Designing a minibinder against a Chloroflexota DUF370 domain

This site posed the problem of covering exposed hydrophobic side chains on the target's strands while accommodating the polar groups and backbone of the neighboring loops. The target was a DUF370 domain-containing protein from a Chloroflexota bacterium, and the binder was an 85-residue minibinder. All structures and effects on binding described here were a model's predictions, not measurements.

Target sequence: MVLIKLANVGFGSFVSLEHTRRALAPQSASVQKLVREQKINATVVDLTNGRRTTAVIPLDNGQLVLVAAQPKKLRTQGLLIDLVEFRRSTPTR

Starting binder: SRKEEVLEALAELIVALQRDGLKKFQKAFKLVGKALEIVQETDDADEIIKSVNEVESAVKSLGGSKKQLEAVEKVKEKAKELKNQ

A model of the two together, with the target as the first chain:
């Protein structure tokens, strides 16, 4: 059984956290510049459903995901993580 | 459990869609999320299979890779196993 950590980012969307980098604050000027630059190259995936972006999640493949999930929910994303416990390679935390 | 196996297969499909270009496959990605919710909410295998078939159609119409299509087939197999309870 392999644990796959999914974040429920709202609007029926679930994002795998295993191949993501740390979520970034959308109000940061450097993050806003990054998002703007990546939109030119069509590497931004908008999962906000038109609502205010609450986090920017960089993927290991270079894409950025915009989400509108409440920050508390992002930090306590355990709904699907708790469905399948990681038994392989026994990672700590 | 067989529901956990379906959920795991759906999660693997999410990883596959995410790796190969989430922008391209966004519609299929959202349908996988809907399927995850349905599996969590119901024990009706026919409803689950119907949602998985929608995922399959979307992945195929968007030009899914061999790995993505293999992941879809695994989800279909696990969903069909729910009917054998």
């Amino acid at each position: 059984m392999v644990l796959i950590k999914l974040a429920n980012v709202g609007f029926g969307s679930f994002v795998s956290l295993e191949h993501t980098r740390r979520a970034l604050a959308p109000q940061s000027a450097s993050v806003q510049k990054l998002v703007r630059e990546q939109k030119i190259n069509a590497t931004v995936v908008d999962l906000t459903n038109g609502r205010r972006t609450t986090a920017v999640i960089p993927l290991d493949n270079g894409q950025l995901v915009l989400v509108a999930a409440q920050p508390k929910k992002l930090r306590t994303q355990g709904l699907l993580i708790d469905l399948v416990e990681f038994r392989r390679s026994t990672p700590t935390r | 459990s067989r529901k956990e196996e379906v959920l795991e297969a759906l999660a693997e499909l999410i990883v596959a869609l995410q790796r190969d270009g989430l922008k391209k496959f966004q519609k299929a990605f959202k349908l996988v999320g809907k399927a995850l919710e349905i599996v969590q909410e119901t024990d009706d295998a026919d409803e689950i299979i119907k949602s998985v078939n929608e995922v399959e159609s979307a992945v195929k119409s968007l030009g899914g890779s061999k790995k993505q299509l293999e992941a879809v087939e695994k989800v279909k197999e696990k969903a069909k196993e729910l009917k054998n309870q």

The binder met the target through helix 1, helix 2 and the loop between them. Each mutant was made from the best design so far, called the reference, and compared with it. Mutations always refer to the binder.

Mutant 1. p.Ile38Thr was predicted to be harmful. Ile38, in helix 2, had no stable contact with the target, yet with threonine the model could not place the binder reliably. The contacts did not explain this, although a smaller, more polar residue may have supported the helix less well.

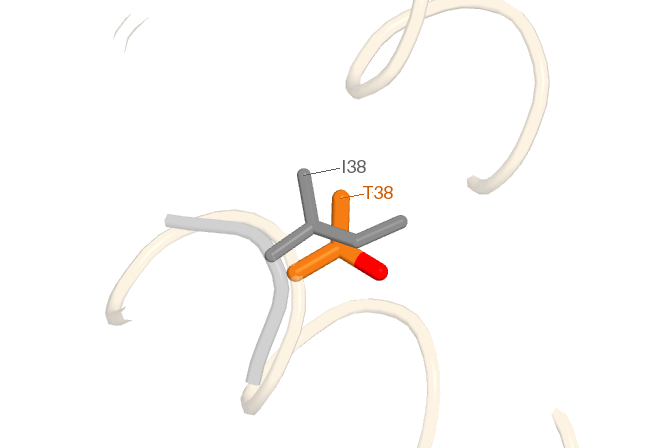
The p.Ile38Thr site, with no target residue near enough to draw; close-ups show the old side chain in gray, the new one in orange and target residues in blue. Here and below, any dashes link polar atoms that lie close in one sampled model; the text follows the consensus of the predictions, so the two can differ.

Mutant 2. The pair p.Leu36Lys and p.Glu37Asp ranked worse. Both original helix 2 residues had rested against the target's Phe14, and the mutant had no dependable binding geometry. A new charge and a shorter side chain could each have suited the aromatic ring poorly, but their effects were not separated here.

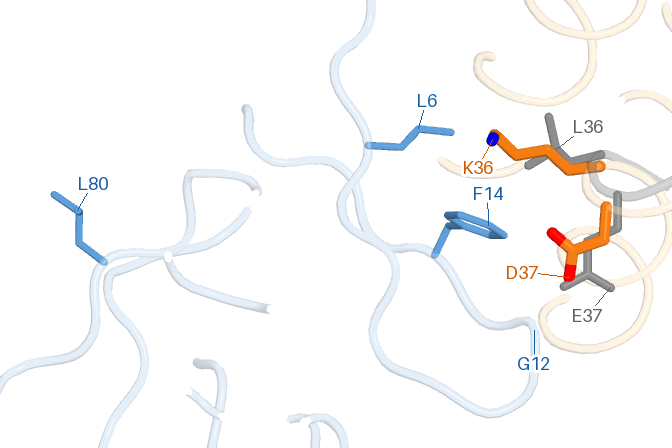
p.Leu36Lys and p.Glu37Asp, with target Leu6, Gly12, Phe14 and Leu80.

Mutant 3. With p.Glu37Asp alone, predicted binding was reduced, and the binder's placement was again uncertain. Aspartate kept the charge but was one methylene shorter. This suggested that the aliphatic stretch of Glu37 mattered for covering target Phe14, though aspartate's weaker preference for helices may also have contributed.

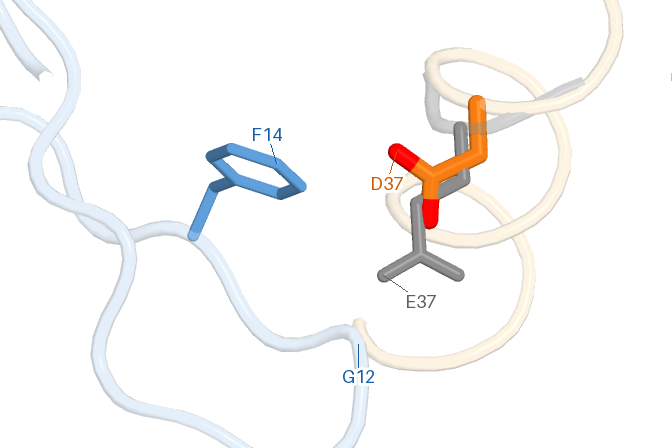
p.Glu37Asp, with target Gly12 and Phe14.

Mutant 4. Combining p.Phe29Ala and p.Glu37Met made the design less likely to bind, by the model. In helix 2, Met37 preserved the contact with target Phe14, whereas Ala29 lost the contacts that phenylalanine had made with target Phe14 and Val15. The missing ring was a plausible cause, but neither mutation was tested alone.

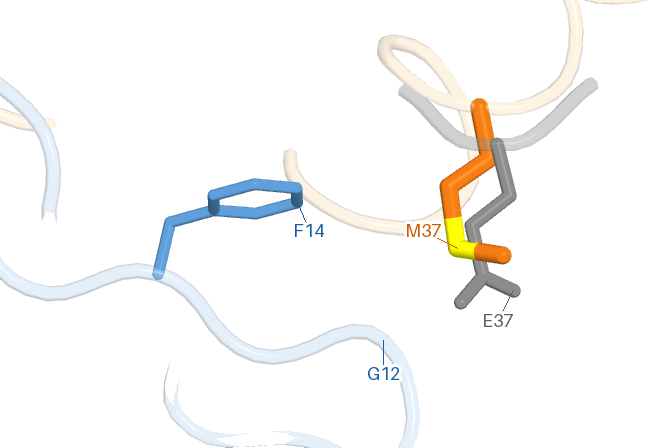
p.Glu37Met, with target Gly12 and Phe14.

Mutant 5. p.Glu8Lys left predicted binding essentially unchanged. Glu8, in helix 1, had only grazed the target's Ile4 and Val84, and lysine made no persistent contact. This peripheral position apparently tolerated a charge reversal, but the reference was kept.

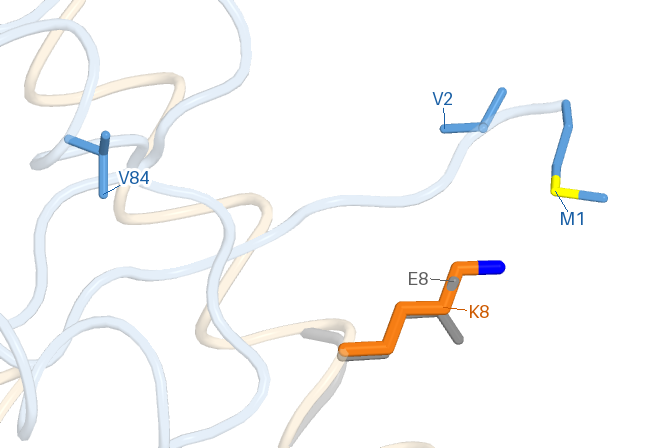
p.Glu8Lys, with target Met1, Val2 and Val84.

Mutant 6. p.Ala11Ile was predicted to be severely damaging. Ala11, in helix 1, had fitted against target Ile4 and Leu6, and isoleucine left no credible docked arrangement. The space probably had room for a methyl group but not for a branched side chain, however hydrophobic.

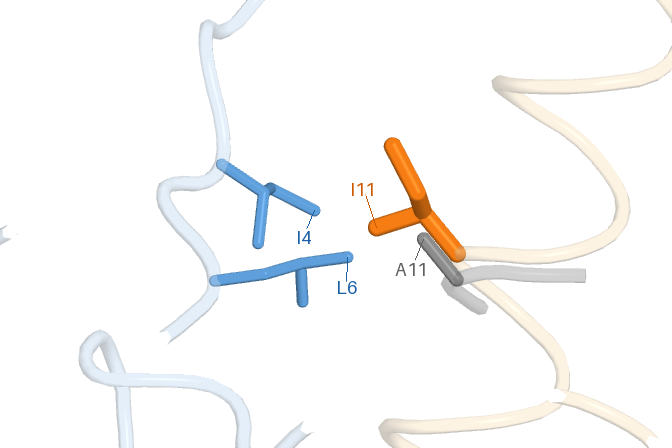
p.Ala11Ile, with target Ile4 and Leu6.

Mutant 7. Together, p.Glu4Gln and p.Leu22Asp ranked worse, and the model did not settle on a complex. Glu4, in helix 1, had made no lasting target contact. Leu22, in the loop, had lain against target Val45 and Leu59 while hydrogen-bonding to Gln63 through backbone. A carboxylate on that greasy patch was the likelier problem, although the pair left this unproven.

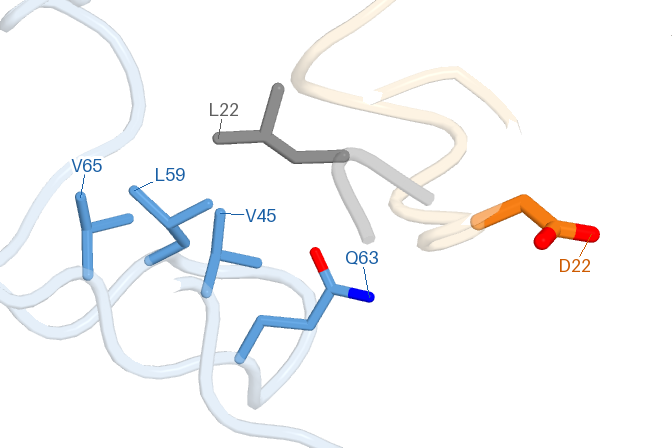
p.Leu22Asp overlaid on the earlier design's pose, with target Val45, Leu59, Gln63 and Val65.

Mutant 8. Predicted binding fell with p.Gln26Ala. From helix 2, Gln26 had covered target Val45 and Leu47 and formed a hydrogen bond to the backbone of Asp46. Alanine offered neither the reach nor the amide, which may explain why the binder's position became unreliable.

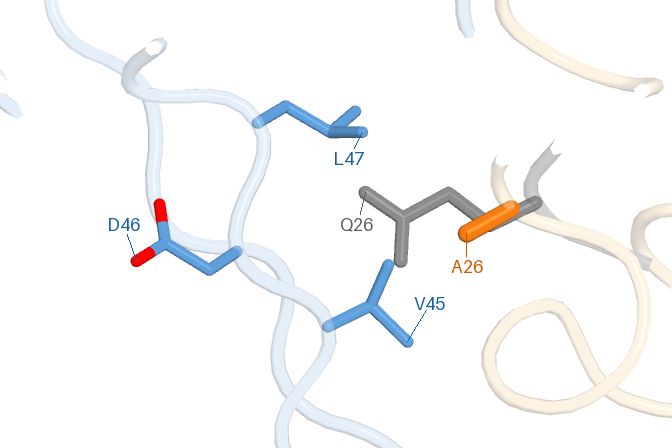
p.Gln26Ala, with target Val45, Asp46 and Leu47.

Mutant 9. p.Leu22Phe was predicted to be harmful and gave no trustworthy pose. Phenylalanine was hydrophobic like the leucine that had contacted target Val45 and Leu59, but larger and flat. The patch therefore seemed to select for shape as well as nonpolar character.

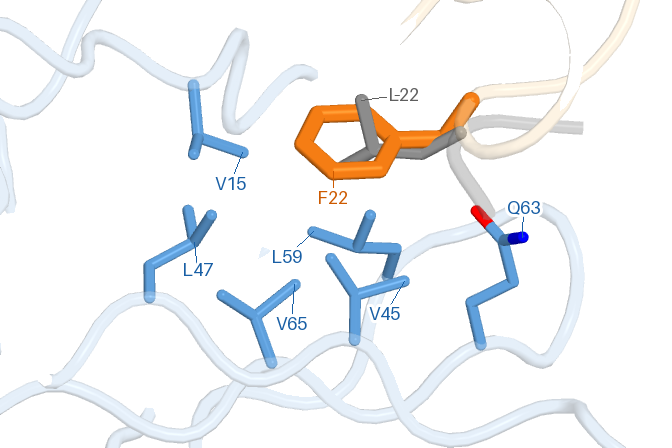
p.Leu22Phe, with target Val15, Val45, Leu47, Leu59, Gln63 and Val65.

Mutant 10. With p.Gly21Asp, predicted binding was greatly improved. Gly21, in the loop, had only brushed target Asn61 and Gln63, whereas aspartate formed a hydrogen bond to Gln63. The binder's Arg19 also gained contact with target His19, and its Asp20 gained a backbone hydrogen bond to Asn61. A short polar side chain plausibly suited this amide-rich edge and steadied the loop. This mutant became the reference.

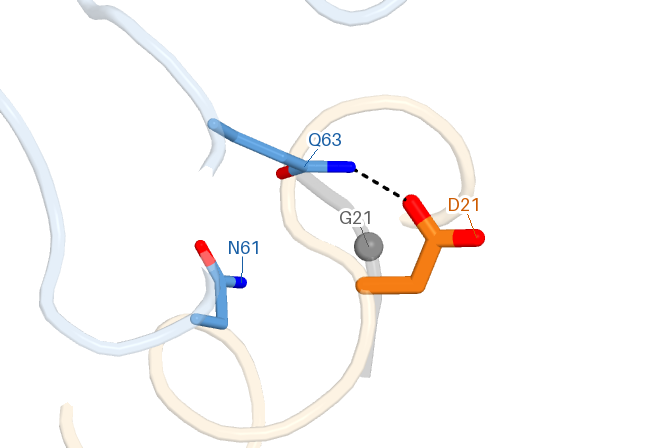
p.Gly21Asp, with target Asn61 and Gln63.

Mutant 11. The combination of p.Leu22Pro and p.Val39Ile ranked far worse. Pro22 still touched target Val45, Leu59 and Gln63, but the backbone hydrogen bond to Gln63 disappeared, consistent with proline's lack of an amide hydrogen. Binder Lys23 also lost contact with target Val45, and binder Phe29 with target Val15. Position 39, in helix 2, had no stable target contact before or after.

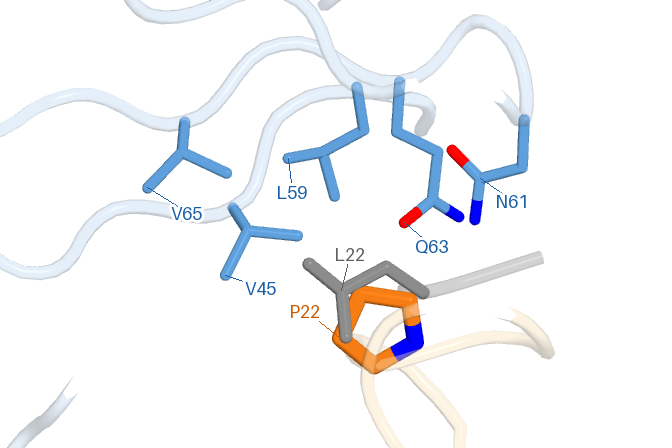
p.Leu22Pro, with target Val45, Leu59, Asn61, Gln63 and Val65.

Mutant 12. p.Leu22Ser made the design much less likely to bind, by the model, and its placement could not be trusted. Serine could in principle have kept the backbone hydrogen bond to target Gln63, but it was small and polar. The result pointed to a need for leucine's side chain over Val45 and Leu59.

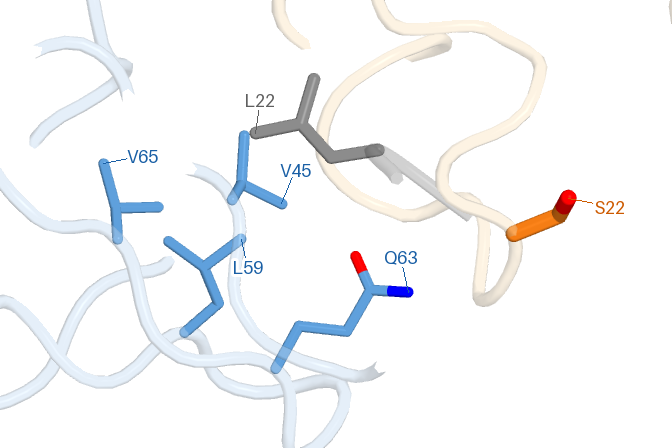
p.Leu22Ser overlaid on the earlier design's pose, with target Val45, Leu59, Gln63 and Val65.

Mutant 13. On its own, p.Leu22Pro was predicted to be highly damaging, this time without a well-defined complex. Proline thus sufficed for a large loss without p.Val39Ile. It probably constrained the loop at target Gln63 while covering Val45 and Leu59 less fully than leucine.

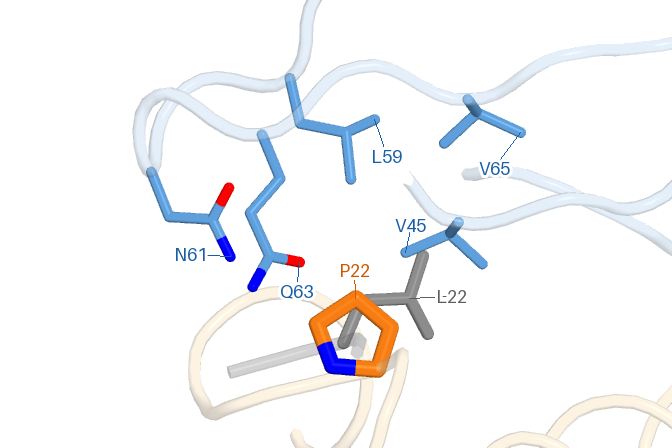
p.Leu22Pro, with target Val45, Leu59, Asn61, Gln63 and Val65.

Mutant 14. Pairing p.Gln18Met with p.Lys30Glu was predicted to be advantageous. In helix 1, Met18 gave up glutamine's hydrogen bond to the backbone of target Ser16 but kept its contacts with Ser16 and Leu59 and its backbone hydrogen bond to Asn61. It added contacts with target Val15 and His19 and a backbone hydrogen bond to Gln63. Position 30, in helix 2, only skimmed target Gly12, Ser13 and Leu47 in both versions, and its faint contact with Asp46 vanished. Nearby, the binder's own Val15 gained target Ile4 and His19, and its Asp20 switched its backbone hydrogen bond from Asn61 to Gln63. Binder Asp21 lost its bond to Gln63, and Leu22 lost contact with Leu59. Better nonpolar filling by methionine was a reasonable explanation, but neither mutation was isolated. Both were carried into the new reference.

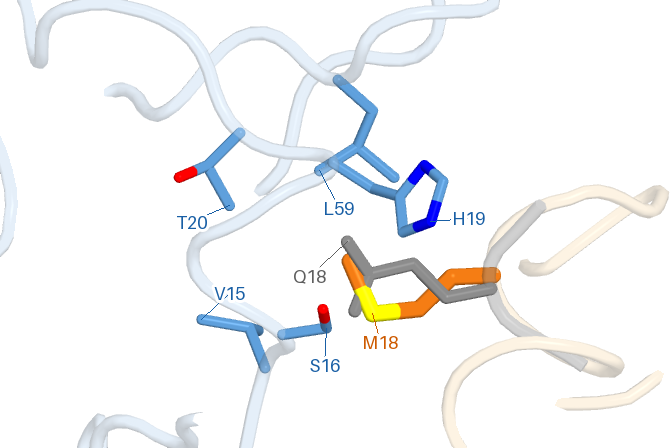
p.Gln18Met, with target Val15, Ser16, His19, Thr20 and Leu59.

Mutant 15. Predicted binding dropped sharply with p.Met18Ser and p.Glu37Trp, and no convincing complex emerged. Serine was too short to reproduce methionine's coverage of target Val15, Ser16, His19 and Leu59, while tryptophan may have crowded Phe14. Either or both could have been responsible.

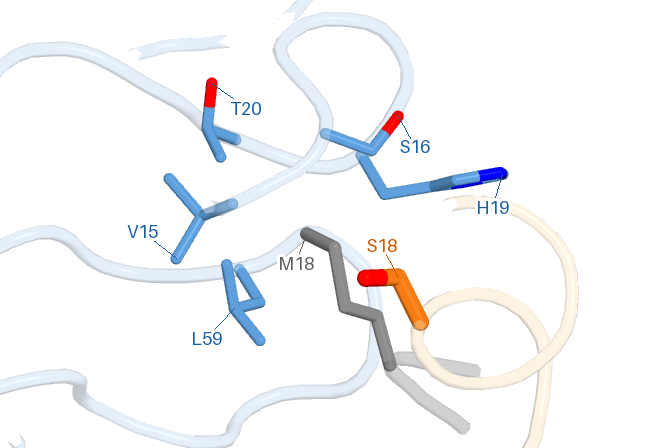
p.Met18Ser, with target Val15, Ser16, His19, Thr20 and Leu59.

Mutant 16. p.Leu22Ser, made in the new reference, ranked far worse and left the binding geometry unresolved. By now Leu22 contacted only target Val45, besides its backbone hydrogen bond to Gln63. Even with Met18 covering Leu59, a small polar residue apparently could not replace it.

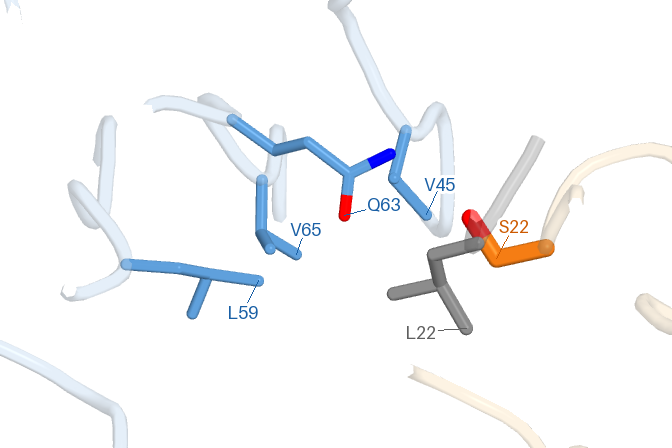
p.Leu22Ser, with target Val45, Leu59, Gln63 and Val65.

Mutant 17. The pair p.Glu30Asp and p.Glu37Pro was predicted to be very harmful. Asp30 remained marginal, near target Ser13 and Leu47 but no longer Gly12. Pro37 lost the contact with target Phe14, although binder Phe29 gained one with Leu47. Proline may have both uncovered the ring and distorted helix 2, but it was not tested alone.

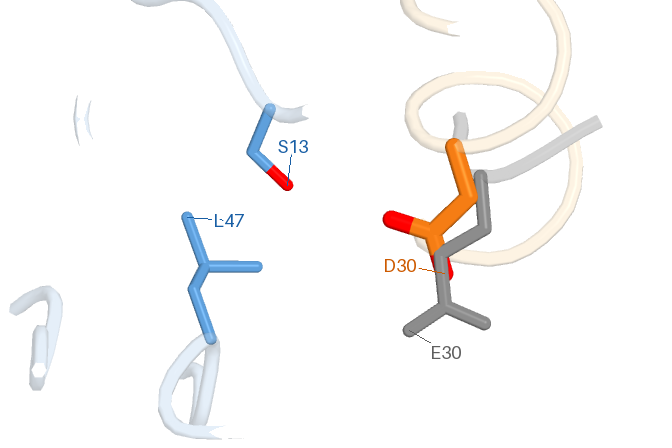
p.Glu30Asp, with target Ser13 and Leu47.

The best design overall was mutant 14, carrying p.Gln18Met, p.Gly21Asp and p.Lys30Glu. It ranked far better than the starting binder, and its interface was predicted with confidence.

Final binder: SRKEEVLEALAELIVALMRDDLKKFQKAFELVGKALEIVQETDDADEIIKSVNEVESAVKSLGGSKKQLEAVEKVKEKAKELKNQ

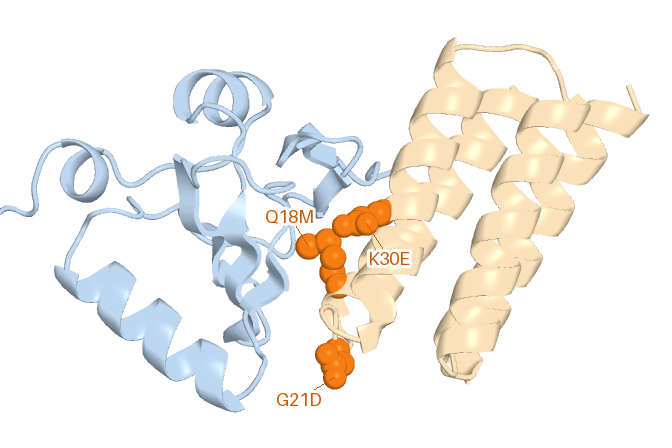
The final complex, with the target in pale blue, the binder in pale orange and the side chains that differ from the start as orange spheres.

Overall, the predictions favored closely fitted nonpolar contacts bordered by hydrogen bonds. In helix 1, they favored a small residue at binder position 11 against target Ile4 and Leu6 and, on the evidence of paired mutations, methionine at 18 across target Val15, Ser16, His19 and Leu59. In the loop, they preferred aspartate to glycine at 21, although its bond to Gln63 did not persist, and leucine at 22 over target Val45 to every replacement tried. In helix 2, they favored Gln26 reaching the target's Asp46 backbone, with Leu36 and the long side chain of Glu37 covering Phe14. The changes to avoid were added bulk at 11, polar, aromatic or proline residues at 22, shortening at 26 or 37, and threonine at 38. Less certainly, the predictions also argued against trimming 18 or 29, charging 36, or placing tryptophan or proline at 37.